Designing a nanobody against a YbaB/EbfC family protein

The target, a YbaB/EbfC family nucleoid-associated protein from Bacteroidota (possibly one domain of it): MLNKLMGNLGPMKEVMDNTKKKLGAISVKGEAERGLVIVYANGNRRITEININQKLMDDGDKEAIEELVQIAINKALEHADSVNEMEMASAARNMIPGMF

The starting nanobody: QVQLAESGGGLVQPGGSLRLSCSASGGTDSIKLMGWYRQAPGKQRELVASILMSDETGTNYADSVKGRFTISRDNVEKRVYLEMNNLKPEDTAVYYCNAFAQLENYWGQGTQVTVSS

In silico complex, binder last:
Amino acid sequence: MLNKLMGNLGPMKEVMDNTKKKLGAISVKGEAERGLVIVYANGNRRITEININQKLMDDGDKEAIEELVQIAINKALEHADSVNEMEMASAARNMIPGMF
Amino acid sequence: QVQLAESGGGLVQPGGSLRLSCSASGGTDSIKLMGWYRQAPGKQRELVASILMSDETGTNYADSVKGRFTISRDNVEKRVYLEMNNLKPEDTAVYYCNAFAQLENYWGQGTQVTVSS
């Protein structure tokens, strides 16, 4: 097992690097309050955009806005985490079929 | 172990609509993500759409289907739908339901969608 893994380190790194690039191109979102706050993240768990509806800015108070942004961020990160794990599991299975 | 059952495929004319359904059973409380993939002859399997089980607004779509396809879910029955509108010949493929649970990907057996005049 260990010796086989040591012999495969180069190809494993290449697959992992390619998977990270693929994940960087995936866009996921989290929403709060029926879309008044929308947060986008990529598959590498990086926030890429925060969109707060102008009505919320006009009508909401600071604490409500902050709370809704936090909710949307955590939903976006949950989505990003799930997609990241899904793609990493798929990539790992393809590198060593029948191994493990 | 999660088991997936798909339905709703078929033959449809260009511009038509289809609704795919996928029901999940067996250990479904651990499912984090469900979605649809498709594979056309001679091509690699590609993601079509995915949806979070914890938040139905947590959706992701391939660029080629944005605005035409909608993924949704029914929390009560652990069922995921793909509403496909304005279908095009290039949408012809075997569509696979996918579930991700406990670091494992699970797949249905696939349903054929054919868009032809």
């Amino acid at each position: 097992m260990l010796n086989k893994l040591m012999g495969n380190l180069g190809p494993m790194k290449e697959v992992m690097d390619n998977t990270k690039k693929k994940l960087g191109a995936i866009s996921v979102k989290g929403e709060a309050e029926r879309g008044l706050v929308i947060v986008y993240a990529n598959g590498n768990r990086r926030i890429t955009e925060i969109n707060i509806n102008q009505k919320l800015m006009d009508d909401g108070d600071k604490e409500a806005i902050e709370e809704l942004v936090q909710i949307a961020i955590n939903k976006a990160l949950e989505h990003a985490d799930s997609v990241n794990e899904m793609e990493m599991a798929s990539a790992a299975r393809n590198m060593i079929p029948g191994m493990f | 172990q999660v088991q997936l059952a798909e339905s709703g495929g078929g033959l449809v004319q260009p511009g038509g609509s289809l609704r795919l359904s996928c029901s999940a059973s067996g250990g479904t409380d651990s499912i984090k993500l469900m979605g649809w993939y498709r594979q056309a002859p001679g091509k690699q399997r590609e993601l079509v759409a995915s949806i979070l089980m914890s938040d139905e607004t947590g959706t992701n779509y391939a660029d080629s289907v944005k605005g035409r396809f909608t993924i949704s879910r029914d929390n009560v029955e652990k069922r995921v739908y793909l509403e496909m509108n304005n279908l095009k010949p290039e949408d012809t493929a075997v569509y696979y339901c996918n579930a991700f649970a406990q670091l494992e990907n699970y797949w249905g057996q696939g349903t054929q969608v054919t868009v032809s005049s």

The target site spans helical residues between N18 and A25 and between K75 and R93, plus strand residues I26 to K29, E31 and Y40. Nanobody numbering is sequential along the chain. All structures and binding effects here are model predictions, not experimental findings.

Each mutant is compared with the parent sequence, the best design so far. Mutations are always in the binder, which at the start has no reliable placement on the target.

Mutant 1. In the model, does G58T/F100W tighten or loosen the complex? Prediction: it loosens it. The mutations add a branched side chain to CDR2 and enlarge a ring in CDR3. Neither parent nor mutant docks convincingly, so contacts cannot explain the difference.

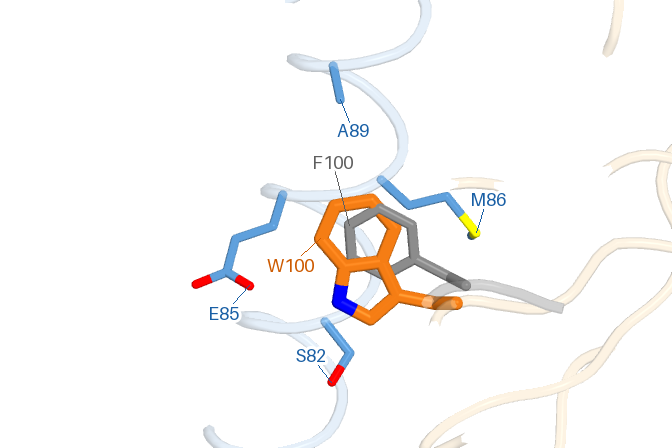
F100W near target S82, E85, M86 and A89, with the old side chain gray, the new one orange and target residues blue. Here and below, any dashes link polar atoms that lie close in one sampled model; a bond that most other predictions lack is treated as absent in the text.

Mutant 2. Is L33Y/S54R a good or bad idea for binding? Prediction: a bad one; binding drops. CDR1 gains an aromatic ring and CDR2 a positive charge, but the binder's position stays uncertain and the cause is unclear.

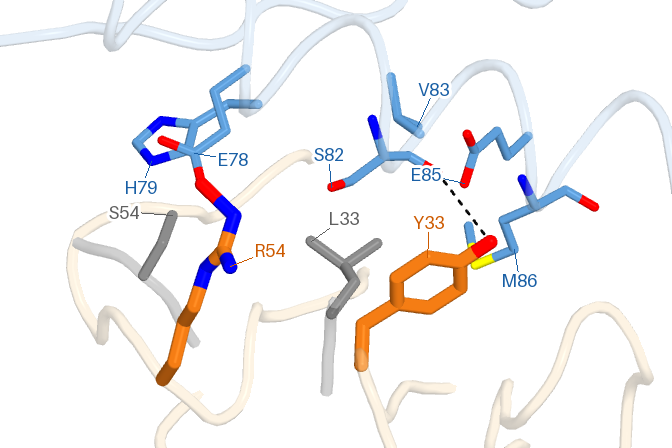
L33Y/S54R with target E78, H79, S82, V83, E85 and M86.

Mutant 3. Does N105D raise, lower or preserve binding? Prediction: it lowers it. A neutral CDR3 amide becomes an acid of similar size, again without a dependable structure to interpret.

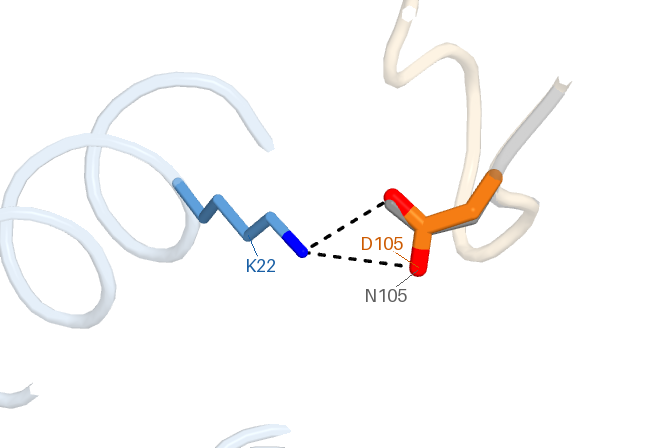
N105D near target K22, with the old binder laid onto the new pose.

Mutant 4. Is the complex tighter or looser with F100Y/N105E? Prediction: looser. Adding a hydroxyl and a negative charge to CDR3 still yields no settled interface, and the starting design remains the parent.

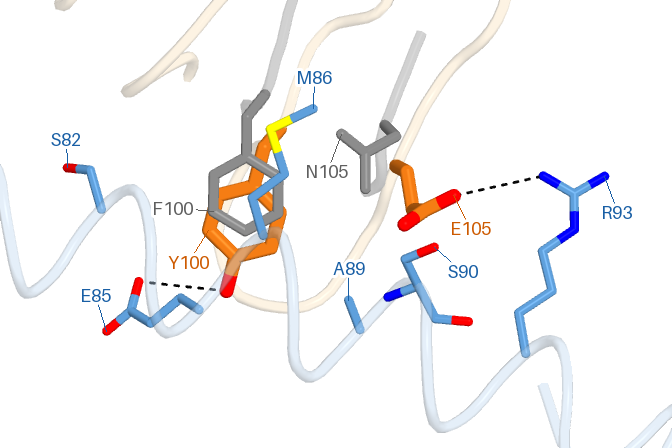
F100Y/N105E with target S82, E85, M86, A89, S90 and R93.

Mutant 5. Is D29S/L103G helpful or harmful for binding? Prediction: helpful; affinity rises. A well-defined complex now appears. S29 in CDR1 has no lasting target contact, and G103 in CDR3 only grazes target A89. Removing charge or bulk may let other loop residues settle against the helix, though the two effects cannot be separated. Both mutations enter the parent sequence.

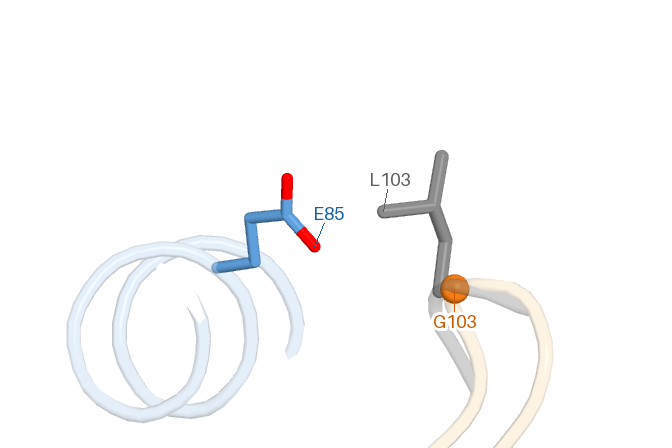
L103G near target E85.

Mutant 6. Does L33K/L52F raise, lower or preserve binding? Prediction: it lowers it sharply. In the parent, L33 in CDR1 rests against target S82 and V83, and L52 in CDR2 against H79. The mutant has no reliable placement. Burying a lysine's charge could be costly, but the new ring may also contribute.

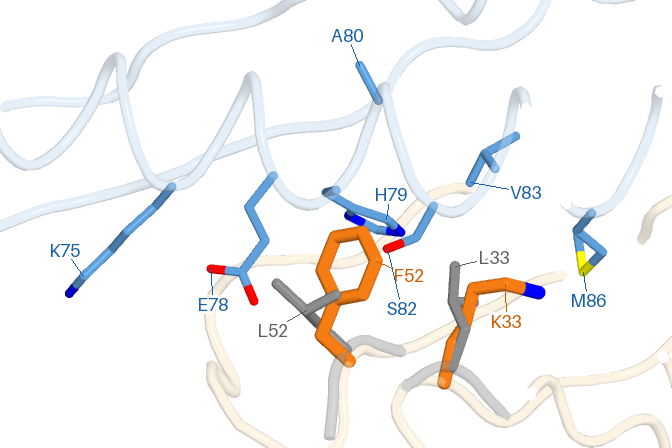
L33K/L52F laid onto the earlier pose, with target H79, S82, V83 and their neighbours.

Mutant 7. Does N105I tighten or loosen the modelled complex? Prediction: it loosens it. N105 hydrogen-bonds to the backbone of target M86, and with isoleucine the docking becomes uncertain. The amide probably matters as a hydrogen-bond donor, a role that neither isoleucine nor the earlier acidic side chains can fill.

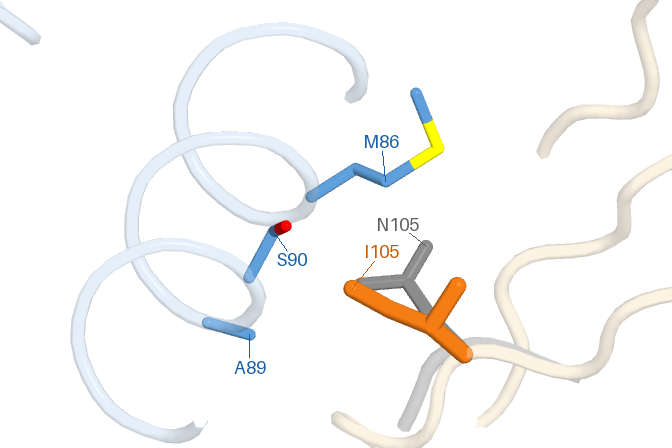
N105I with target M86, A89 and S90.

Mutant 8. Is S54D/G58D a good or bad idea? Prediction: a bad one; binding falls. In the parent's CDR2, S54 hydrogen-bonds to target E78 and the G58 backbone to H79. The mutant's position is unresolved. An aspartate could repel E78, while a side chain at 58 could disturb the loop.

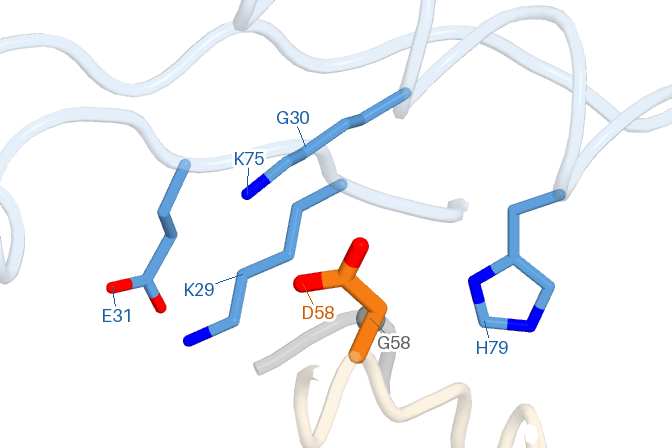
G58D with target K29, G30, E31, K75 and H79.

Mutant 9. Does K32H/D55E raise, lower or preserve affinity? Prediction: it lowers it greatly. The parent has salt bridges from K32 in CDR1 to target E85 and from D55 in CDR2 to target K75; the mutant does not dock dependably. Glutamate keeps its predecessor's charge, whereas histidine is shorter than lysine and mostly neutral, making K32H the likelier cause.

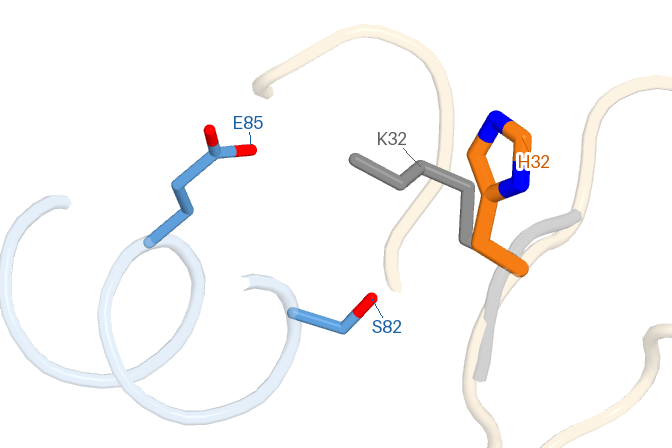
K32H with target S82 and E85.

Mutant 10. Is the complex tighter or looser with S50G/F100V? Prediction: much looser. S50 in CDR2 only brushes target H79 and V83, while the F100 ring lies against E85 and M86. No clear arrangement survives. Valine may cover too little of the helix, though glycine could also make CDR2 floppier.

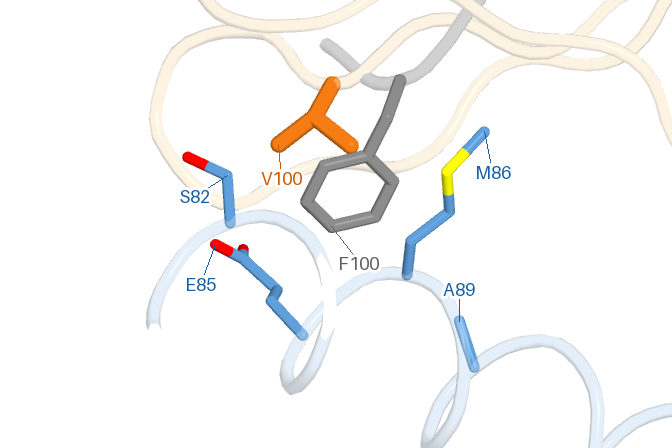
F100V with target S82, E85, M86 and A89.

Mutant 11. Is L52Y/D55E helpful or harmful? Prediction: very helpful; affinity rises strongly. Where L52 touches only target H79, Y52 lies against H79 and S82 and hydrogen-bonds to S82 and the E78 backbone. E55 holds no steady contact, so the K75 salt bridge disappears.

Elsewhere, binder K32 gains a hydrogen bond to S82, framework N60 meets V83, and framework Y61 forms a backbone-to-backbone hydrogen bond with target S27. The binder's L33 contact with V83 and S54 bond to E78 are lost. The gain may reflect this broader reseating, and neither mutation can be credited alone. Both are carried forward.

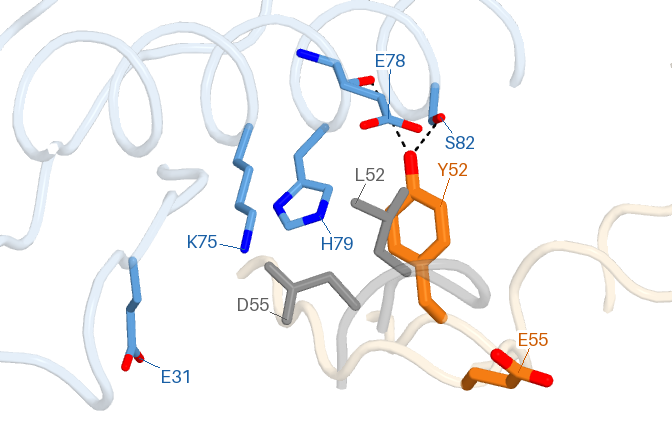
L52Y/D55E with target E31, K75, E78, H79 and S82.

Mutant 12. Does F100Y/E104G raise, lower or preserve binding? Prediction: it lowers it steeply. In the parent's CDR3, F100 covers target E85 and M86, and E104 forms a salt bridge with R93. The mutant cannot be placed with confidence. Glycine forfeits the charge pair, and the tyrosine hydroxyl may also fit poorly.

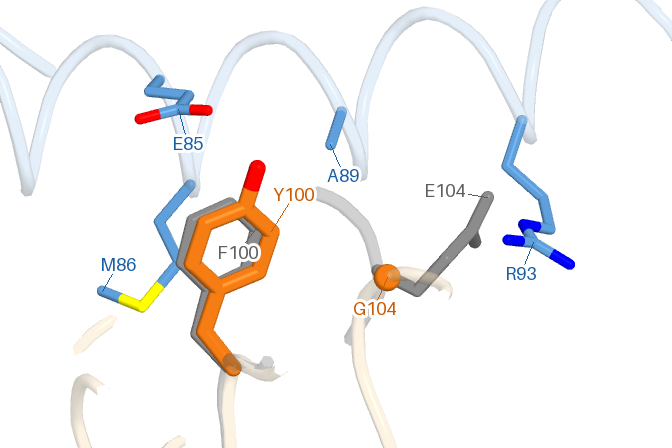
F100Y/E104G laid onto the earlier pose, with target E85, M86, A89 and R93.

Mutant 13. Does L33I/G103Y tighten or loosen the complex? Prediction: it loosens it considerably. I33 keeps leucine's contact with target S82 and adds M86, while Y103 skims E85 and A89 just as glycine does. These contacts do not explain the loss, although the large ring evidently finds little new surface.

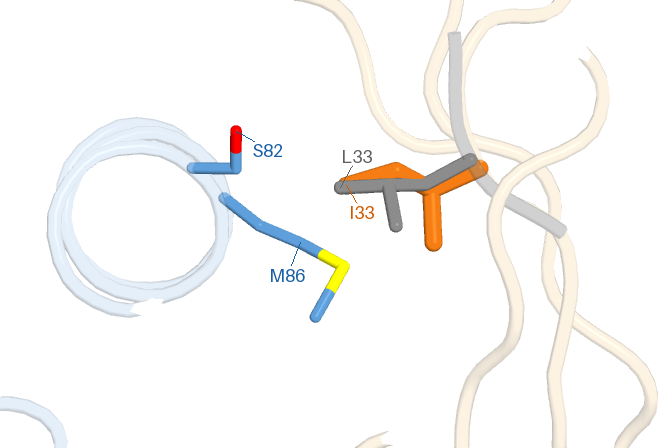
L33I with target S82 and M86.

Mutant 14. Is Y52F/F100S a good or bad idea? Prediction: a very bad one; binding drops sharply. Phenylalanine lacks the hydroxyl that lets Y52 hydrogen-bond to target E78 and S82, and serine removes the ring lying on E85 and M86. The docking becomes unreliable, and either change could be responsible.

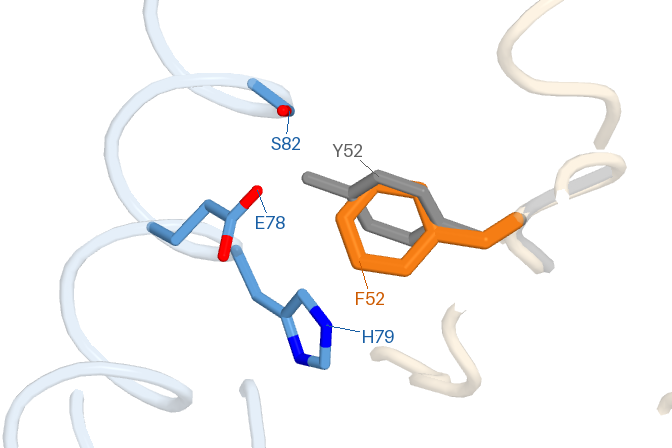
Y52F laid onto the earlier pose, with target E78, H79 and S82.

Mutant 15. Does Y52N raise, lower or preserve affinity? Prediction: it raises it. N52 keeps the contact with target H79 but gives up tyrosine's contact with S82 and its hydrogen bonds, so those are dispensable. Meanwhile, binder K32 settles against S82 and L33 against M86. A smaller polar side chain may let CDR1 sit closer to the helix. N52 joins the parent sequence.

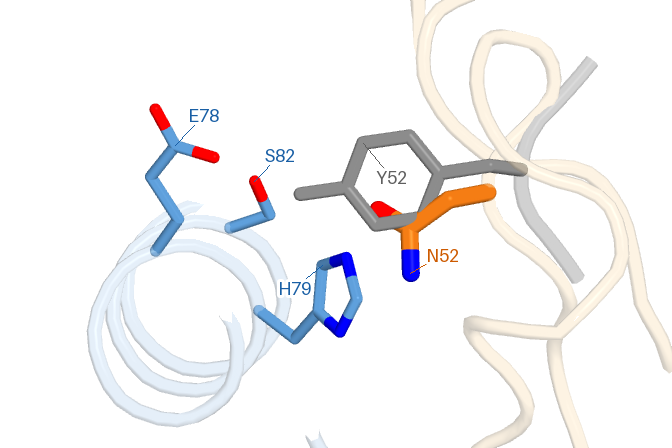
Y52N with target E78, H79 and S82.

Mutant 16. Is the complex tighter or looser with K32R/F100W? Prediction: far looser. In the parent, K32 leans on target S82 and pairs with E85, while F100 spans E85, M86 and A89. The mutant finds no convincing position. Charge and aromatic character are preserved, which suggests that one or both larger side chains crowd the helix.

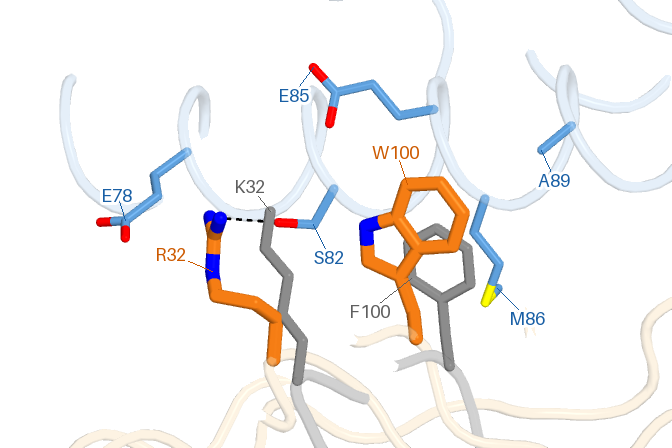
K32R/F100W with target E78, S82, E85, M86 and A89.

Mutant 17. Is N52L/N98I helpful or harmful? Prediction: very harmful; binding falls steeply. N52 rests on target H79, and N98 at the base of CDR3 lightly touches M86. With both amides made hydrophobic, the placement is uncertain. Earlier parents dock with L52, so N98I may contribute, but it is not tested alone.

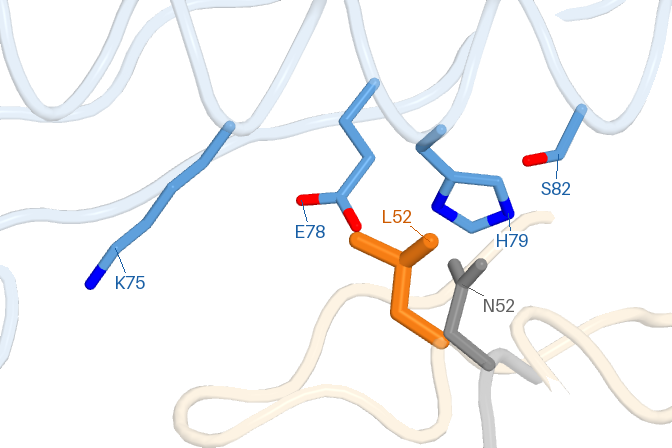
N52L with target K75, E78, H79 and S82.

The best design is mutant 15, which differs from the start by D29S/L52N/D55E/L103G. It has a confidently modelled interface and far better predicted binding.

Its sequence: QVQLAESGGGLVQPGGSLRLSCSASGGTSSIKLMGWYRQAPGKQRELVASINMSEETGTNYADSVKGRFTISRDNVEKRVYLEMNNLKPEDTAVYYCNAFAQGENYWGQGTQVTVSS

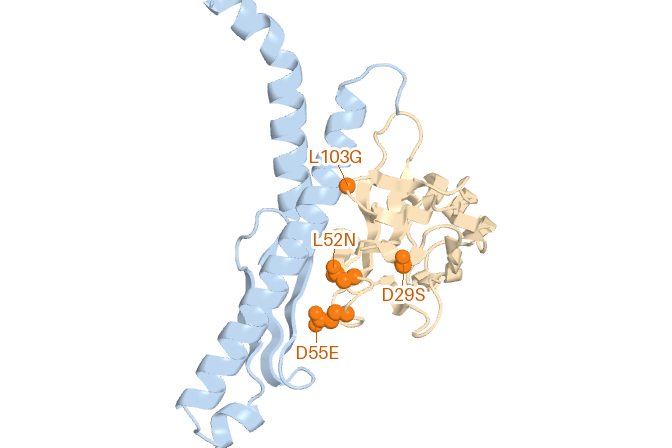
The whole final complex, with the target pale blue, the binder pale orange and side chains that differ from the start as orange spheres.

What does this target want? The predictions favor a mostly hydrophobic cover over target M86, supplied by binder L33, F100 and framework Y37 and L47. Around it, they favor complementary charges: binder K32 with target E85, E104 with R93, and E55 with K75. In the final model that last salt bridge is present, and E55 also hydrogen-bonds to H79. Neutral amides suit position 52, against H79, and position 105, bonded to the M86 backbone.

The framework carries much of the remaining interface. Binder Y61 and D63 make backbone hydrogen bonds with target S27 and A25, while K66 bonds to S27, Y37 to E87 and Q44 to N18. L47 and N60 rest against the strand at I26 and V28. None of these binder positions is mutated, so their importance is inferred from the structure.

The predictions favor keeping S29 and G103, and avoiding an acid or isoleucine at 105, changes to K32, L33 or F100, and loss of the acid at 104. The evidence is most direct at 52 and 105, where single mutations isolate the effect; the other preferences rest on paired mutations.